# A nanobody against a NifB/NifX family protein

The target was a NifB/NifX family molybdenum-iron cluster-binding protein from Fundidesulfovibrio.

Target sequence: MRSKRVLIPLYRDEVAPRFDLASAALVAVVTPGEEAIPTTDFLLPQPSAEGVCDLVLQKDVDVVICGAIEEEYYHYLRWKRVEVLDNVAAPARVALERFAKGALRAGDILFAKGGSDAR

Starting nanobody, numbered sequentially along the chain: DVQLVESGGGLVNPGGSLRLSCAASGRTSSVNVVGWFRQAPGKEREFVVAIAGDRILNDAVSLEGRFTISRDNAKNTVYLQINSLRPEDTAVYYCASAQFVSVDDYGDPSSYEYWGQGTLVTVSS

All structures, and the effect of each mutation on binding, were predicted by computation rather than measured.

## The target's D41 strand and P45 loop

With S102->D in CDR3, the binder was predicted to hold the target far more loosely. S102 had only grazed target T40, D41 and F42, and with aspartate there the complex could not be placed reliably. A carboxylate may have been unwelcome so near the acidic D41 and the nonpolar ring of F42. The starting design remained the incumbent, the best so far and the basis for the next variant.

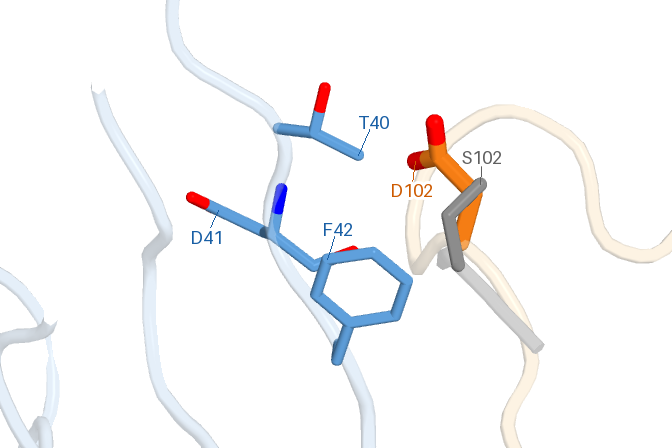
S102->D beside target T40, D41 and F42, with the old side chain in gray, the new one in orange and target residues in blue. Here and below, any dashes link polar atoms that lie close in one sampled model; the discussion ignores those that don't recur across predictions.

The predicted effect of N32->Q, in CDR1, was favorable. N32 had made no consistent contact with the target, whereas Q32 rested against target P45. Glutamine carries the same amide on a chain longer by one methylene, and that reach probably helped it meet the proline ring. This variant became the incumbent.

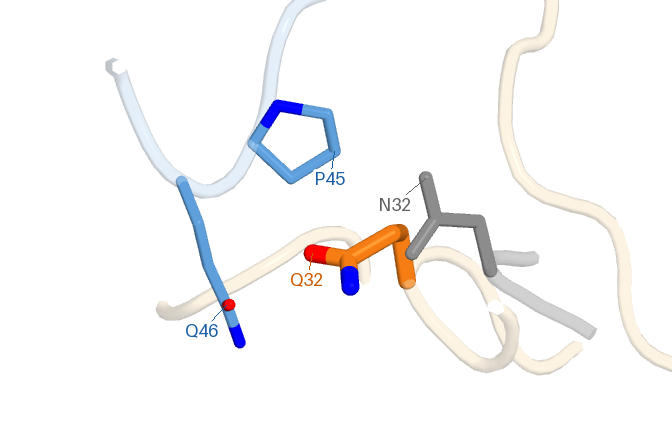
N32->Q with target P45 and Q46.

With V103->R in CDR3, binding was expected to stay about level with the incumbent. V103 had formed a main-chain hydrogen bond with target D41 and lain against both D41 and L43. Arginine kept the bond and the packing at D41 and added a salt bridge to it, but gave up L43. The new charge pair may have roughly offset the lost hydrophobic contact, and valine was retained.

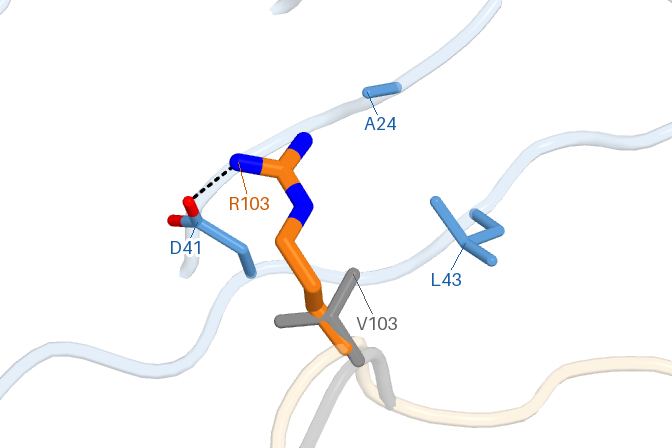
V103->R with target A24, D41 and L43.

The computed effect of S102->D, now judged against the incumbent carrying Q32, was a reduction in binding. In this background S102 lay against target F42, while D102 met target T40 instead. Leaving the aromatic ring was consistent with a site poorly suited to negative charge, and the mutation was not kept.

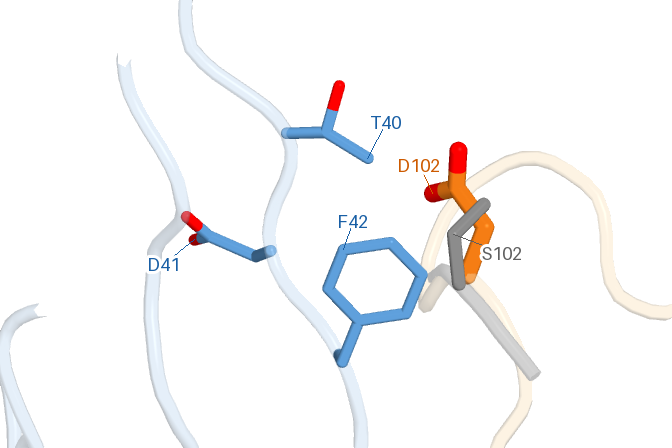
S102->D with target T40, D41 and F42.

## Around target P45 and the neighboring helix

With A52->L in CDR2, the target was predicted to be held more weakly. A52 had touched only target P45, whereas leucine spread across L43, L44 and P45, and binder R55 gained hydrogen bonds to the backbone of target S23 and L44. However, binder Q32 lost target P45, binder Q99 lost its hydrogen bond to target D54, and binder F100 lost target L44. The larger side chain seemed to have won its contacts by shifting the rest of the interface, and alanine stayed.

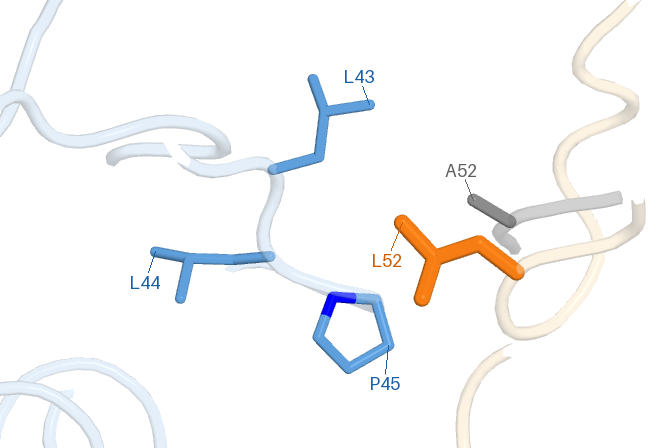
A52->L with target L43, L44 and P45.

With F100->Y in CDR3, the modelled affinity fell steeply. F100 had bridged L44 in the target's loop and D54, L55 and Q58 in its helix, but the tyrosine variant yielded no dependable binding arrangement. Tyrosine adds only a hydroxyl, which may have lacked either room or a hydrogen-bonding partner to repay the cost of burial. The incumbent kept F100.

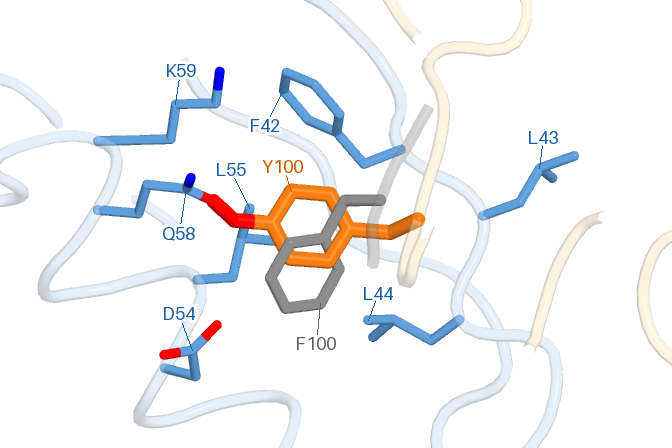
F100->Y among target residues including L44, D54, L55 and Q58.

Once Q32->W was introduced, the binder was expected to bind much more loosely. Q32 had leaned on target P45, and with tryptophan the binder's position became uncertain. Aromatic rings often stack well on proline, but here the rigid indole was perhaps too bulky. The variant was set aside.

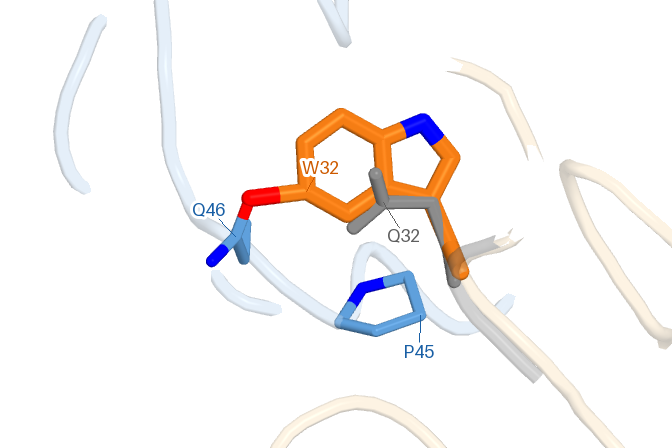
Q32->W with target P45 and Q46.

The predicted effect of A52->R was severely detrimental. Alanine had sat against target P45, while arginine left no trustworthy complex to inspect. Together with the leucine variant, this suggested that position 52 had little spare room, and a charge beside nonpolar target residues may have added to the penalty. A52 was again retained.

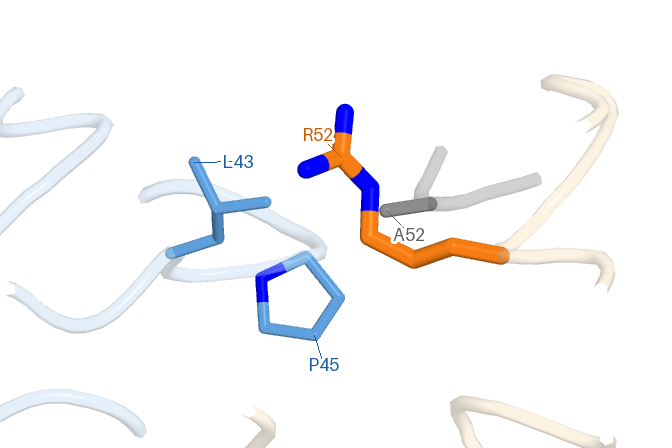
A52->R with target L43 and P45.

## The rings of target F42 and P45

With S102->A, binding was expected to increase relative to the incumbent. Both serine and alanine lay against target F42, so the contact partner did not change. Removing the hydroxyl left a small nonpolar group, plausibly a better match for the phenyl ring, a reading that also fitted the poor results with aspartate. The new incumbent carried N32->Q/S102->A.

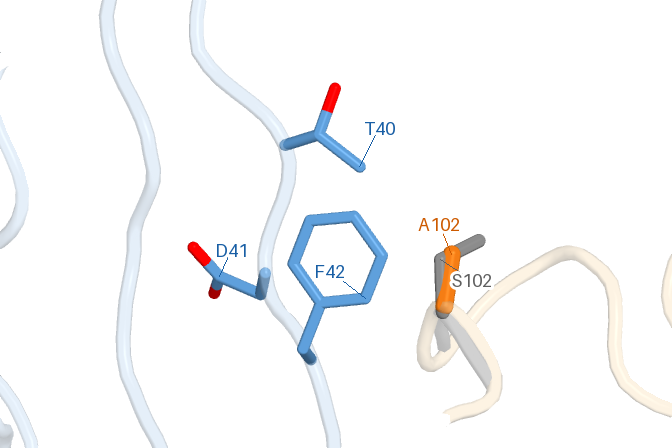
S102->A with target T40, D41 and F42.

Judged against that incumbent, the reversion Q32->N reduced predicted binding. Asparagine did reach target P45 this time, as glutamine had, so the presence of the contact could not explain the difference. The longer side chain may have met the ring at a better distance or angle, and Q32 was kept.

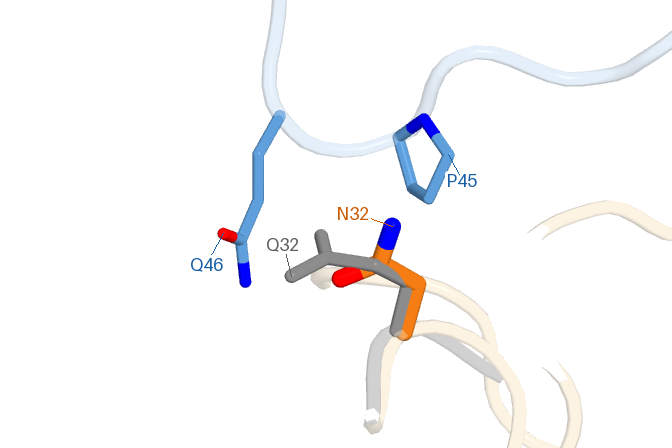
Q32->N with target P45 and Q46.

## The flanks of CDR3, with CDR1 and CDR2

With D108->P in CDR3, the target was predicted to be held about as tightly as before. Neither residue made a lasting contact with the target. The loop apparently tolerated both the loss of a charge and a stiffer backbone at this point, but the mutation was not carried forward.

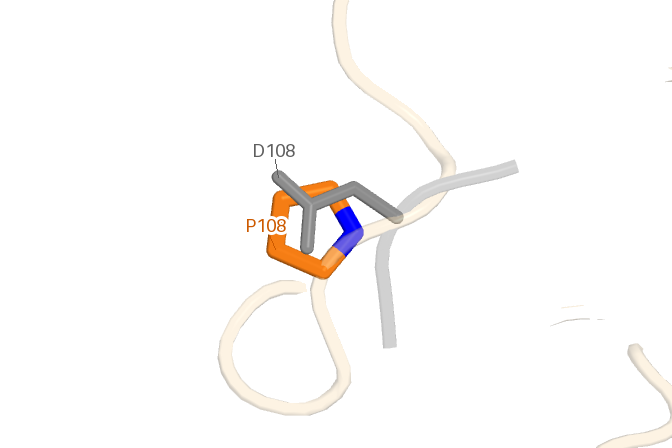
D108->P, with no target residue near enough to be drawn.

With Q99->G in CDR3, the computed affinity fell. Q99 had formed a hydrogen bond to D54 in the target's helix, whereas glycine merely brushed target P45. Binder F100 picked up a contact with P45 as well, evidently without making up the deficit. The missing hydrogen bond was a likely cause, perhaps compounded by a more flexible loop, and Q99 stayed.

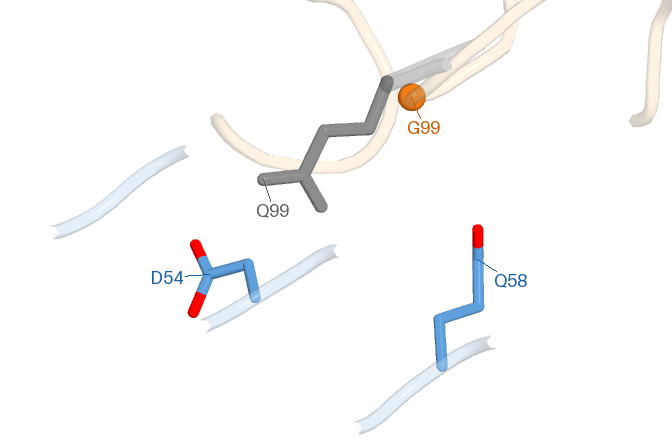
Q99->G with target D54 and Q58.

Once Q32->T was introduced, the binder was predicted to grip the target more loosely. Threonine still touched target P45, so again the contacts alone gave no explanation. With the shorter asparagine and threonine and the bulkier tryptophan all disfavored, position 32 appeared to need a slender side chain with some reach. Glutamine remained in place.

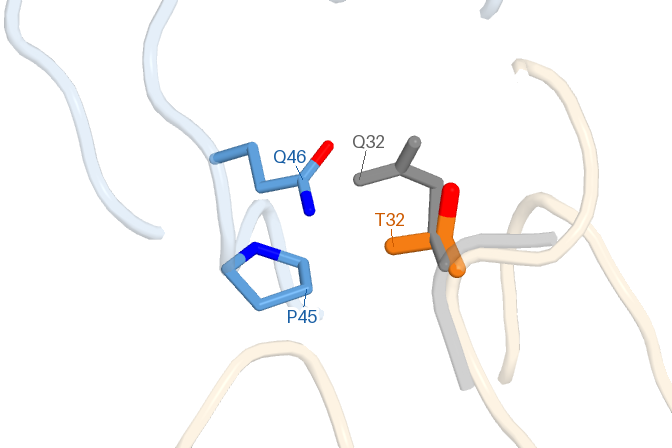
Q32->T with target P45 and Q46.

The modelled effect of A98->I, in CDR3, was favorable. Neither alanine nor isoleucine engaged the target steadily, but the adjacent binder Q99 gained a hydrogen bond to target Q58 alongside the one to D54. The larger, branched side chain may have acted indirectly, bracing the loop so that Q99 faced the helix better. This variant became the incumbent.

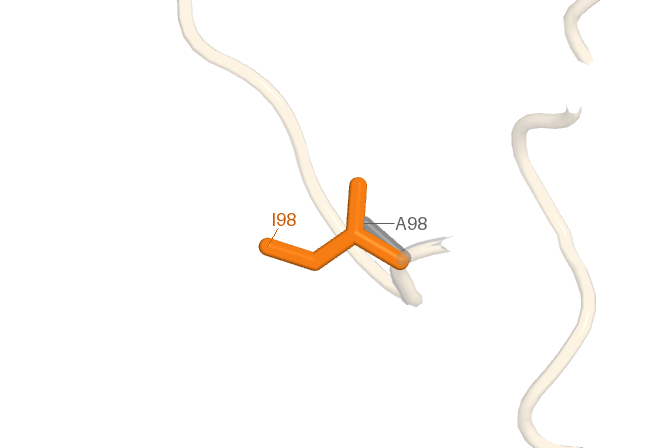
A98->I, with no target residue close enough to appear.

With L57->G in CDR2, binding was expected to drop far below that of the incumbent. L57 had rested on target L43, and glycine kept no stable contact with the target. The loss of this hydrophobic pairing probably accounted for much of the drop, although glycine may also have loosened the backbone. Leucine was retained.

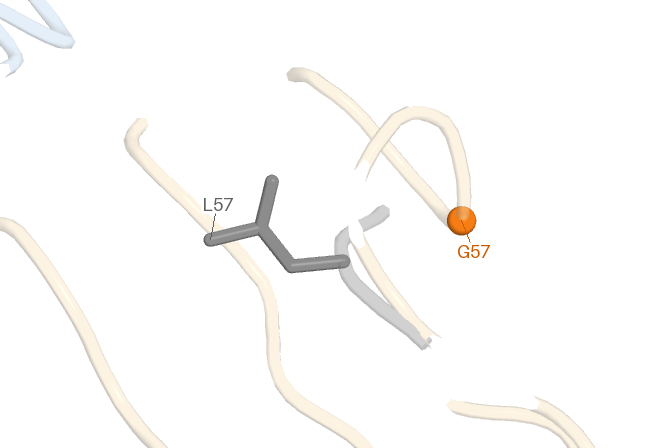
L57->G, with the old binder superimposed on the new pose and no target residue near enough to be drawn.

## The interface as a whole

The best design carried N32->Q/A98->I/S102->A. It was predicted to bind far better than the starting nanobody, and its interface was modelled with confidence.

Final sequence: DVQLVESGGGLVNPGGSLRLSCAASGRTSSVQVVGWFRQAPGKEREFVVAIAGDRILNDAVSLEGRFTISRDNAKNTVYLQINSLRPEDTAVYYCASIQFVAVDDYGDPSSYEYWGQGTLVTVSS

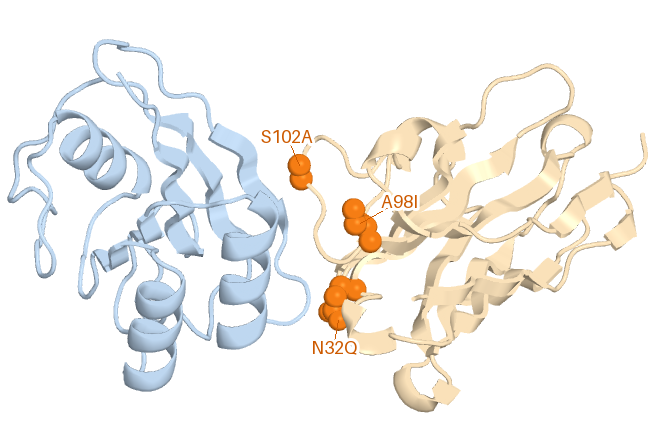
The whole final complex, with the target in pale blue, the binder in pale orange and the side chains that differ from the start as orange spheres.

The predictions favored a CDR3 that paired with the target's strand, through main-chain hydrogen bonds from binder V101 to target L43 and from binder V103 to target D41. Between them, position 102 did best with a small nonpolar side chain against target F42, while position 103 accepted valine or arginine. At the target's helix, the favored binder residues were phenylalanine at 100 and a hydrogen-bonding glutamine at 99, with isoleucine beside them at 98. Target P45 was best met by glutamine at binder position 32 and a compact alanine at 52, and target L43 by a hydrophobic leucine at 57.

The predictions argued against aspartate at 102, tyrosine at 100, large residues at 52, shorter or much bulkier ones at 32, and glycine at 57 or 99. They did not favor extra contacts that came at the expense of those already holding the interface together.